# Fitting a nanobody to an acid-edged hydrophobic patch

A surface that mixes exposed hydrophobic side chains with serines and acids poses an awkward chemical problem. A binder has to cover the nonpolar parts while compensating any polar groups that it cuts off from water. Here that surface was a largely helical face of a carrier domain-containing protein from Pseudonocardiaceae, and the binder was a nanobody.

Target sequence: MPTPAFDSILLRHLRFAPDGQPLEPDASLRELGLDSMRSVELLFDLEDHYQVTLDEEALNAATFATPRSLYDAVLRAGGSESGALAS

Starting nanobody: QVQLAESGGGLVQPGGSLRLSCSASGGDIEFEGYGWYRQAPGKQRELVASIKTDEGGTTNYADSVKGRFTISRDNVEKRVYLEMNNLKPEDTAVYYCNAGKDYRFYWGQGTQVTVSS

A model of the two together, with the target as the first chain:
Amino acid sequence: MPTPAFDSILLRHLRFAPDGQPLEPDASLRELGLDSMRSVELLFDLEDHYQVTLDEEALNAATFATPRSLYDAVLRAGGSESGALAS
Amino acid sequence: QVQLAESGGGLVQPGGSLRLSCSASGGDIEFEGYGWYRQAPGKQRELVASIKTDEGGTTNYADSVKGRFTISRDNVEKRVYLEMNNLKPEDTAVYYCNAGKDYRFYWGQGTQVTVSS
Repeated sequence: MPTPAFDSILLRHLRFAPDGQPLEPDASLRELGLDSMRSVELLFDLEDHYQVTLDEEALNAATFATPRSLYDAVLRAGGSESGALAS
Repeated sequence: QVQLAESGGGLVQPGGSLRLSCSASGGDIEFEGYGWYRQAPGKQRELVASIKTDEGGTTNYADSVKGRFTISRDNVEKRVYLEMNNLKPEDTAVYYCNAGKDYRFYWGQGTQVTVSS
């Protein structure tokens, strides 16, 4: 389940996300304005915050489909909320 | 097998111009977009400019370079260019070419741009 800390990072990169509303874990990130090029900056922010590196296997459209799938990829790469850098 | 190679970096005086070029080789991939990123010592890599490869060719620029830098591409030759005008010391960085397809990202090795009097 994505956390508020994860969601706040993700929201910075979504062009059409509504202000003040919770981000649905299974919402389409593409429909919220994330595209392949914007995903590069999001990836850098997530890797820096969680101190992980997503490998080639994790970098695909399924991973970037929803907040849940992206958060799960961060966890699979070894990220955790207890190990994350303070924002 | 995809390889990106940047060229055109160098030392230039403030107010000067440079043109970066990037070529993609090693595969028959139709990229969805190209980008130029830069990284100054001790800083995170940041977007400078990006361009989509579709018919519209939509571009995006960092605020700090708007009006001074222009990105363009040649889809047939799989090249992307960054025309940099009115360069400032703050533009000093390693510039990286990027190309993407289906959330797979390909990067060049970088080319140094130094703006100094």

Every binding verdict below came from scoring the interface of a predicted structure, with nothing measured. Numbering is sequential along each chain and follows no antibody scheme. Residues belong to the nanobody unless identified as the target's.

At the start, framework residues Y37, R45, L47 and W107 together covered target V40, E41 and F44. Among the binding loops, CDR2 supplied a salt bridge from K52 to target D35, while CDR3 laid Y103 and F105 against the surface. Each mutant was compared with the parent, meaning the best design up to that point.

## G35D, S50T, N98D and F105Y

Combining G35D, S50T, N98D and F105Y gave a large predicted loss. In the parent, G35, S50 and N98 grazed target M37, and F105 rested on target S39, V40 and L43. The mutant could not be placed reliably. Two new carboxylates beside a methionine may have been costly, but no substitution was isolated.

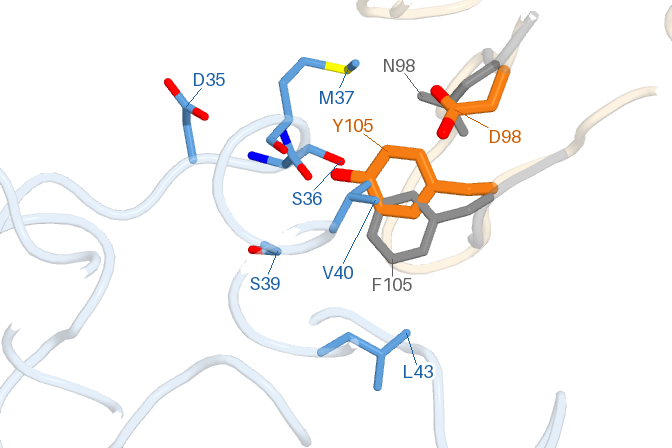
F105Y and N98D laid onto the parent's pose, with old side chains gray, new ones orange and target residues, including M37, V40 and L43, blue. Each close-up shows one of several predicted models, with close polar atoms joined by dashes; the text counts only contacts that most of the models share.

## Y103N

Y103N was predicted to bind far worse. The tyrosine had spread across target D35, S36, S39, N60, A61 and F64, with its backbone hydrogen-bonded to target S36. With asparagine, no dependable binding geometry emerged, probably because a small amide could not replace the broad ring.

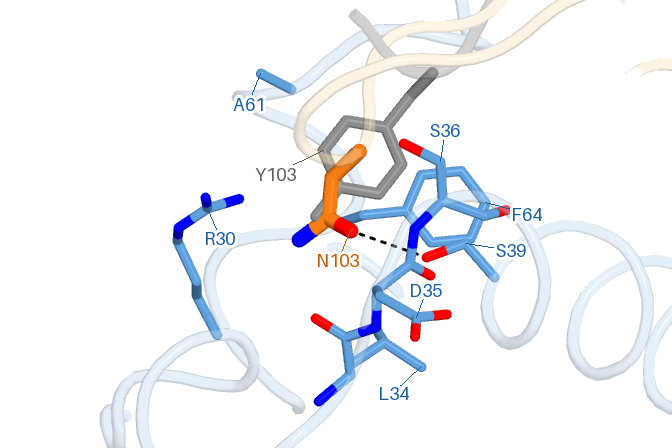
Y103N with target D35, S36, S39, A61 and F64.

## G56S

G56S was predicted to be tolerated, scoring about level with the parent, which was retained. Neither residue made lasting contact with the target from this CDR2 position.

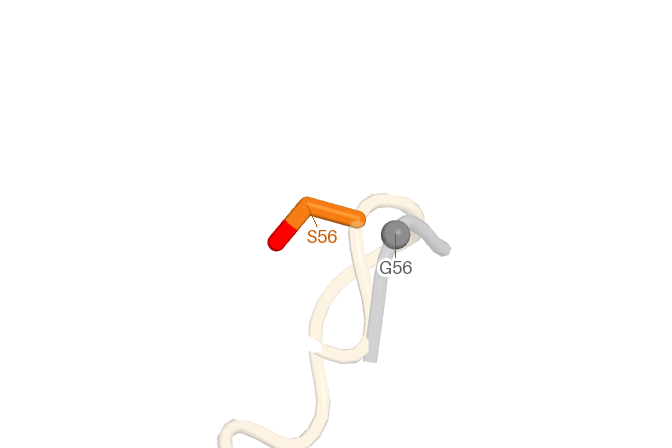
G56S, with the parent laid onto the new pose and no target residue near enough to draw.

## E32D

E32D was superior by the score and became the parent. This CDR1 substitution shortened the side chain while keeping its charge. Both acids only brushed target S36, so the contacts did not explain the gain.

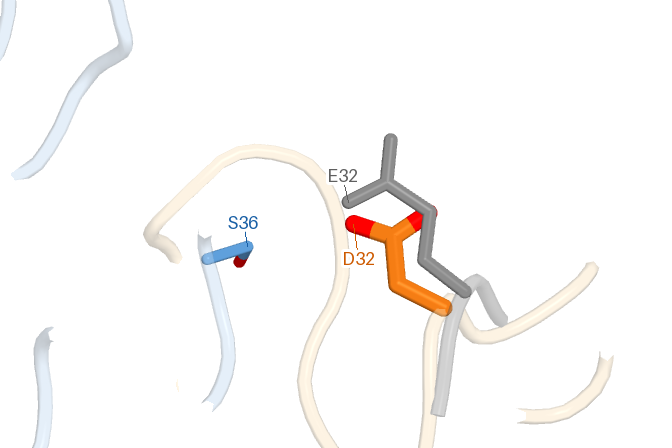
E32D beside target S36.

## K52Y and F105Y

Together, K52Y and F105Y brought a predicted gain, and both were carried forward. Position 52 exchanged its salt bridge to target D35 for a hydrogen bond, adding packing against target D35 and M37. Y105 kept the contact with target V40 and gave up target S39 and L43, instead lying against target S36 and hydrogen-bonding to its backbone.

Tyrosine plausibly suited this mixed surface by offering both a ring and a hydroxyl, although the two substitutions' shares could not be separated.

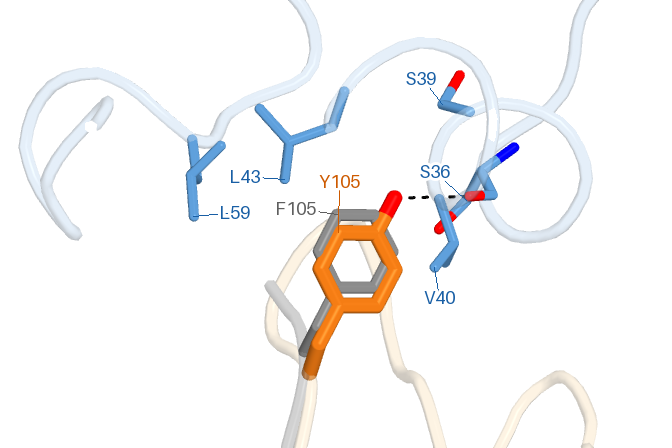
F105Y with target S36, S39, V40, L43 and L59.

## Y34S

Y34S was predicted to be severely damaging. Both residues made only marginal contact with target M37, but their neighbours rearranged. Y52 left target D35 for target R38 and E41, S50 bonded to target E41, and Y37 lost target V40. The Y34 ring may therefore have supported the binding surface while hardly meeting the target itself.

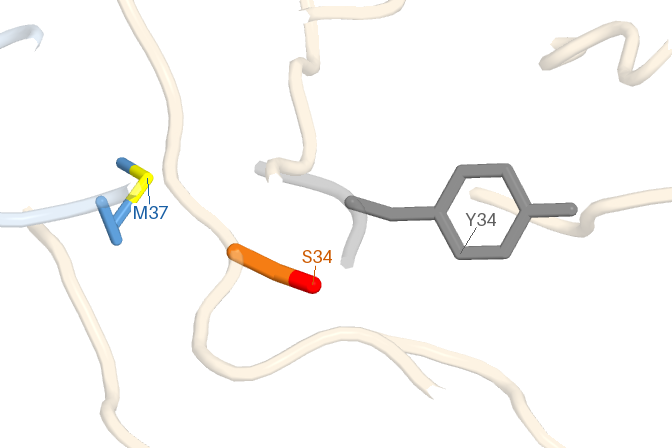
Y34S beside target M37.

## G33L, Y52H, D102Y and Y103G

The mutant carrying G33L, Y52H, D102Y and Y103G was far inferior by the score. G33 and D102 had been peripheral, whereas Y52 had held target D35 and M37, and Y103 had spanned target S36, F64 and their neighbours. No convincing complex was predicted. Losing the Y103 ring was a likely contributor, given the Y103N result.

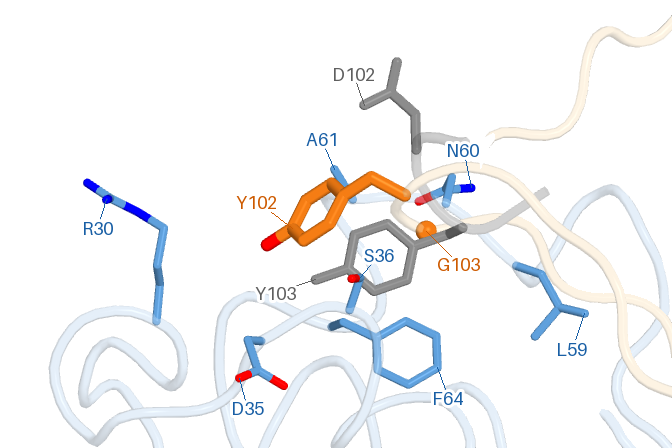
Y103G and D102Y with target S36, N60, A61 and F64.

## G100H

A large predicted loss followed G100H. Glycine had skimmed target M37, while histidine packed against target S36 and hydrogen-bonded to it. Meanwhile, Y105 lost its bond to the backbone of target S36 and picked up target S39 and L59. The bulky ring may have disturbed the seating of CDR3 despite the added contacts.

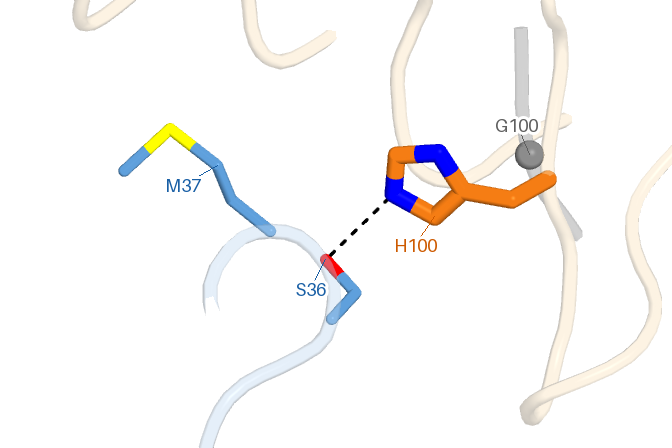
G100H with target S36 and M37.

## D32W and G33D

Pairing D32W with G33D was predicted to be strongly damaging. Position 32 lost its faint contact with target S36 and M37, while D33 pressed against both, where glycine had scarcely reached the methionine. S50 gained packing against target M37 and Y105 a bond to target S39. Partly burying the new carboxylate may have outweighed those additions, though the tryptophan could also have mattered.

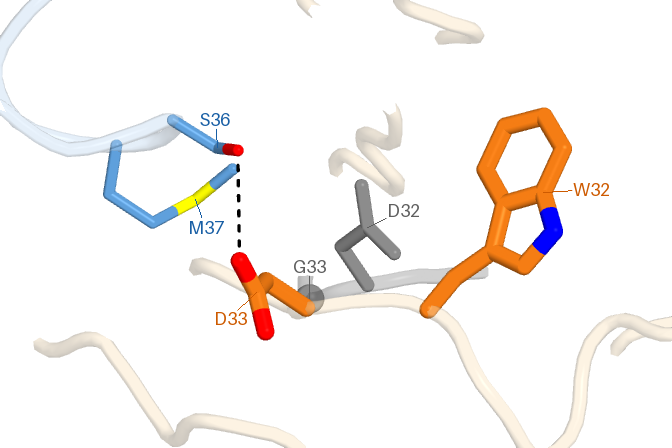
G33D and D32W with target S36 and M37.

## D32E, Y52K, G100D and Y105F

With D32E, Y52K, G100D and Y105F, the nanobody was predicted to bind much worse. This was simply the starting sequence plus G100D. K52 recovered the salt bridge to target D35 at the expense of packing, F105 lacked the hydroxyl that had bonded to target S36, and D100 bonded to that serine. Undoing the earlier gains probably contributed, leaving the aspartate's own effect uncertain.

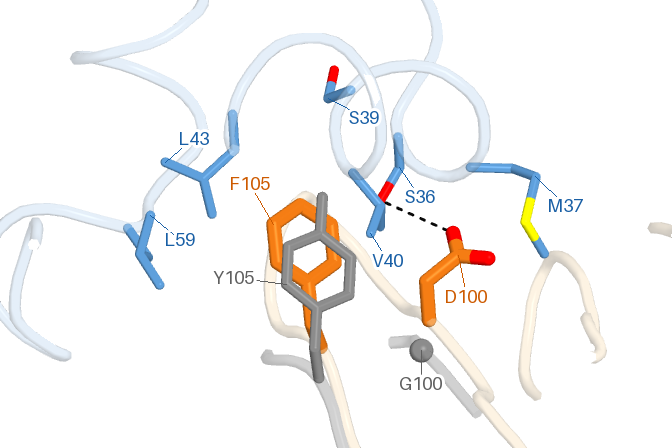
Y105F and G100D with target S36, M37, V40, L43 and L59.

## Y52E, G100A, D102S and Y103F

The combination of Y52E, G100A, D102S and Y103F was inferior by the score. E52 put a negative charge near target D35, replacing a hydrogen bond with likely repulsion. A100 and the S102 backbone engaged target S36 more closely, F103 preserved the broad aromatic packing, and Y105 switched its bond to target S39. The like charges were the clearest suspect, though untested alone.

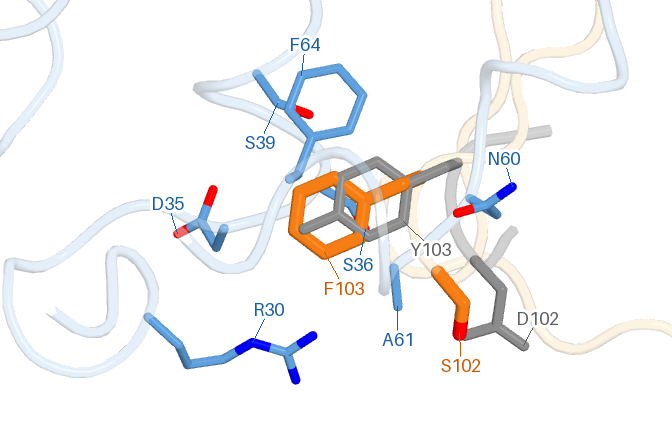
Y103F and D102S with target D35, S36, N60, A61 and F64.

## G33M, Y52Q, Y103Q and Y105L

Introducing G33M, Y52Q, Y103Q and Y105L produced a steep predicted loss. M33 settled against target S36 and M37, but Q52 lost the bond to target D35. Q103 traded the ring's packing for contact with target R30 and bonds to the backbone of target L34 and F64. L105 met target V40 and F64 without bonding to target S36, and L47 left target E41. The new contacts apparently could not make up for three missing aromatic rings.

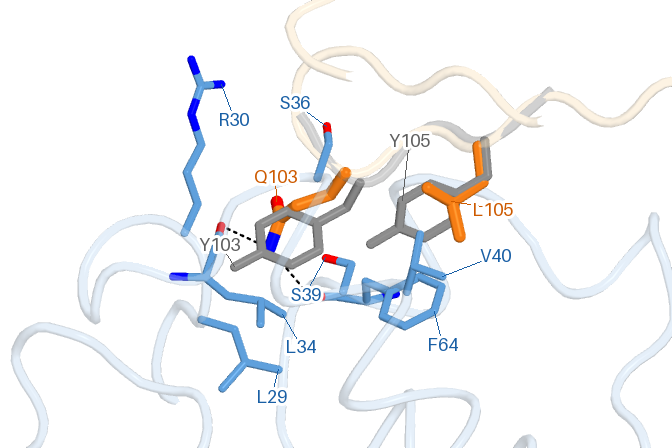
Y103Q and Y105L, with the parent laid onto the new pose, near target R30, L34, V40 and F64.

## D102E

D102E left the score essentially unchanged and was not kept. Either acid made only glancing contact with target S36, so the extra methylene seemed to find nothing useful.

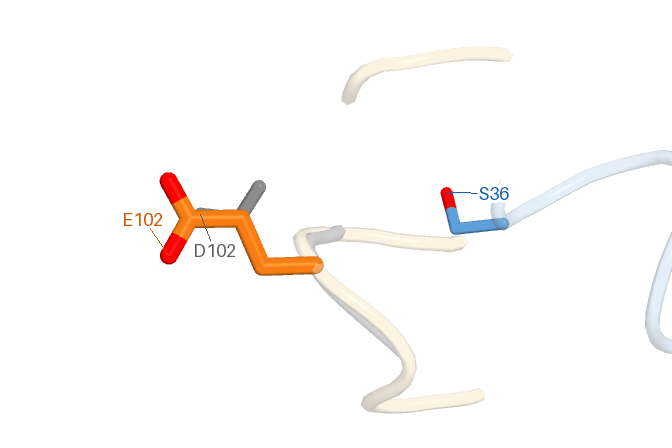
D102E beside target S36.

## Y105H

Y105H was predicted to be advantageous and joined the parent. Whereas tyrosine had bonded to the backbone of target S36, histidine bonded to target S39 and packed against target S39 and V40. The D102 backbone gained hydrogen bonds to target S36 and A61, and Y37 reached target E41. The smaller polar ring may have let CDR3 sit closer.

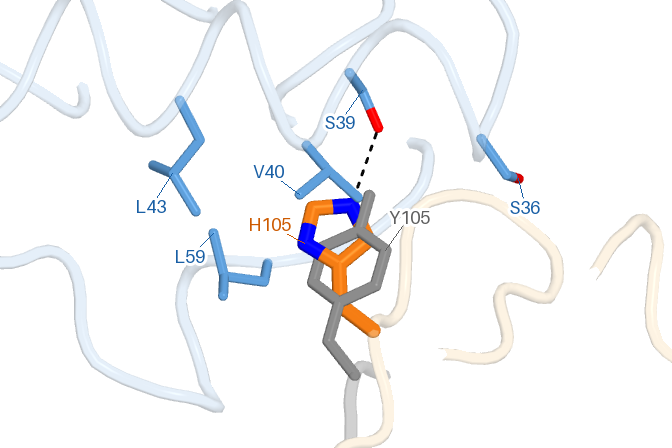
Y105H with target S36, S39, V40, L43 and L59.

## Y103E

The Y103E mutant fell far below the parent by the score. By now the tyrosine also hydrogen-bonded to the backbone of target L34, and replacing it left no trustworthy pose. As with asparagine, lost ring packing was the likely cause, perhaps compounded by a negative charge near target D35.

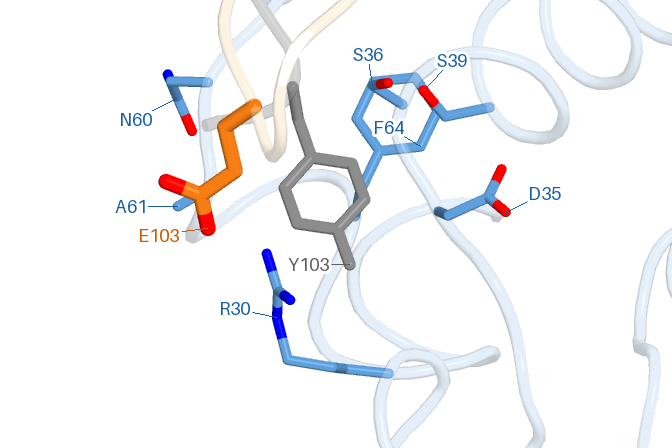
Y103E with target R30, D35, S36, A61 and F64.

## D32E, G56S, T58I and G100V

The mutant with D32E, G56S, T58I and G100V was predicted to bind better, and all four were carried forward. V100 packed against target S36 and M37, which glycine had only grazed, and H105 added target L43. E32 kept the hydrogen bond that D32 had by then formed with target S36, while positions 56 and 58 stayed clear of the target.

Valine may have filled a small gap that suited histidine poorly, but it was never tested alone.

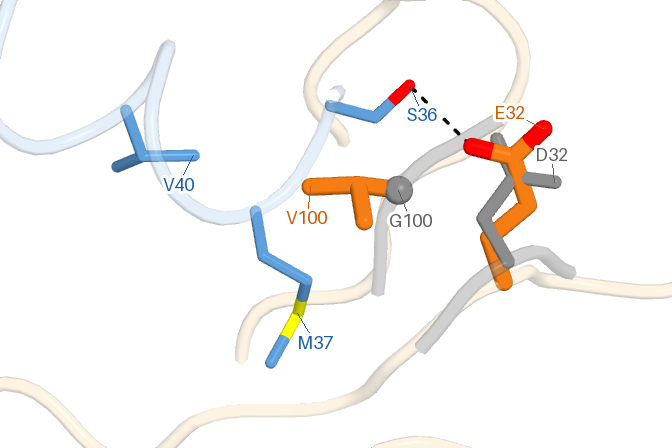
G100V and D32E with target S36, M37 and V40.

## Y52G, N98L, V100S and Y103F

Y52G, N98L, V100S and Y103F were jointly predicted to be very damaging. G52 abandoned target D35 and M37, while S100 bonded to target S36 but lost the methionine. F103 kept the ring contacts without the bond to target L34, and E32 and D102 lost bonds to target S36. New packing from L98 against target M37 and V40, and a bond from Y37 to target E41, apparently did not compensate.

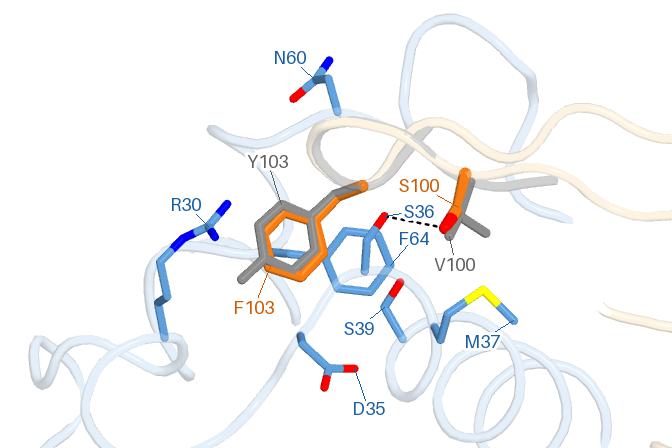
Y103F and V100S with target D35, S36, M37 and F64.

## S50G and Y103L

A large predicted loss accompanied S50G and Y103L. Position 50 remained at the fringe of target M37. Leucine kept part of the tyrosine's footprint but lost packing against target S36, S39 and N60, along with the bond to target L34. H105 gained target L59 and F64, while L47 lost target E41 and D102 lost target A61. The pattern again suggested a need for a flat ring at 103, though S50G may have contributed.

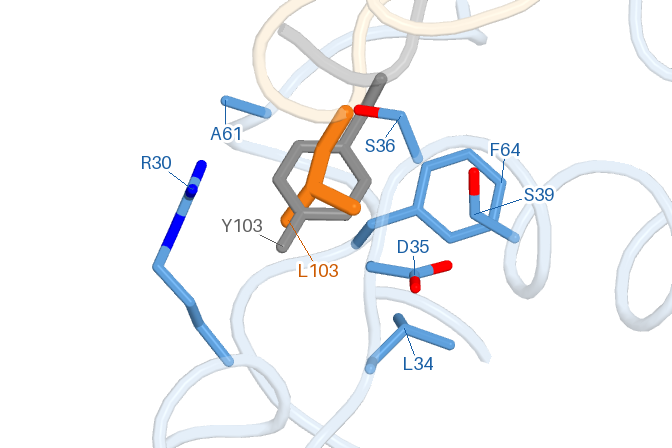
Y103L with target R30, L34, D35, S36, S39, A61 and F64.

## The final design

The best design was the mutant made with D32E, G56S, T58I and G100V, and it was far superior to the start by the score. Its net substitutions were K52Y, G56S, T58I, G100V and F105H, since position 32 had returned to glutamate. Its interface was predicted with confidence.

Final nanobody: QVQLAESGGGLVQPGGSLRLSCSASGGDIEFEGYGWYRQAPGKQRELVASIYTDESGITNYADSVKGRFTISRDNVEKRVYLEMNNLKPEDTAVYYCNAVKDYRHYWGQGTQVTVSS

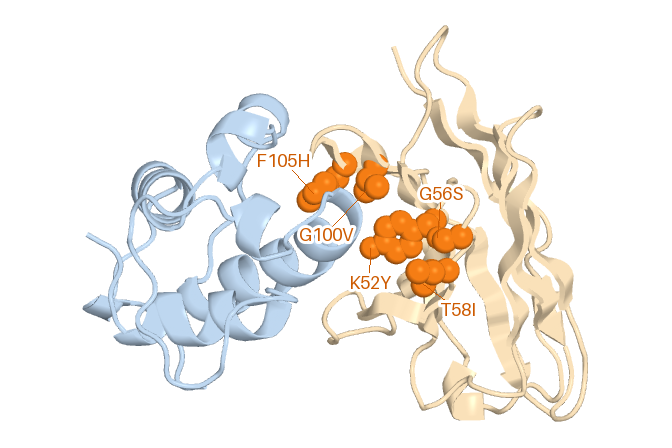
The whole final complex, with the target pale blue, the nanobody pale orange and side chains that differ from the start as orange spheres.

## What this target wants from a binder

The predictions favored side chains that could pack and hydrogen-bond at once. Y103 was central, spanning the target's L34 to S39 stretch and its N60, A61 and F64. Phenylalanine preserved that packing but appeared only in losing combinations. Histidine was preferred at 105, against target S39, V40 and L43. Tyrosine at 52, facing target D35 and M37, and compact, nonpolar valine at 100 were also favored, though both arrived alongside other substitutions.

The D102 backbone added hydrogen bonds, while framework Y37, R45, L47 and W107, never varied, covered the target helix around V40, E41 and F44. Position 56 was permissive, and either acid served at 32 and 102.

The predictions argued against removing the ring at 103 or 34 and against histidine at 100. More tentatively, they disfavored new acids beside target D35 or M37, and extra hydrogen bonds gained at the cost of aromatic packing.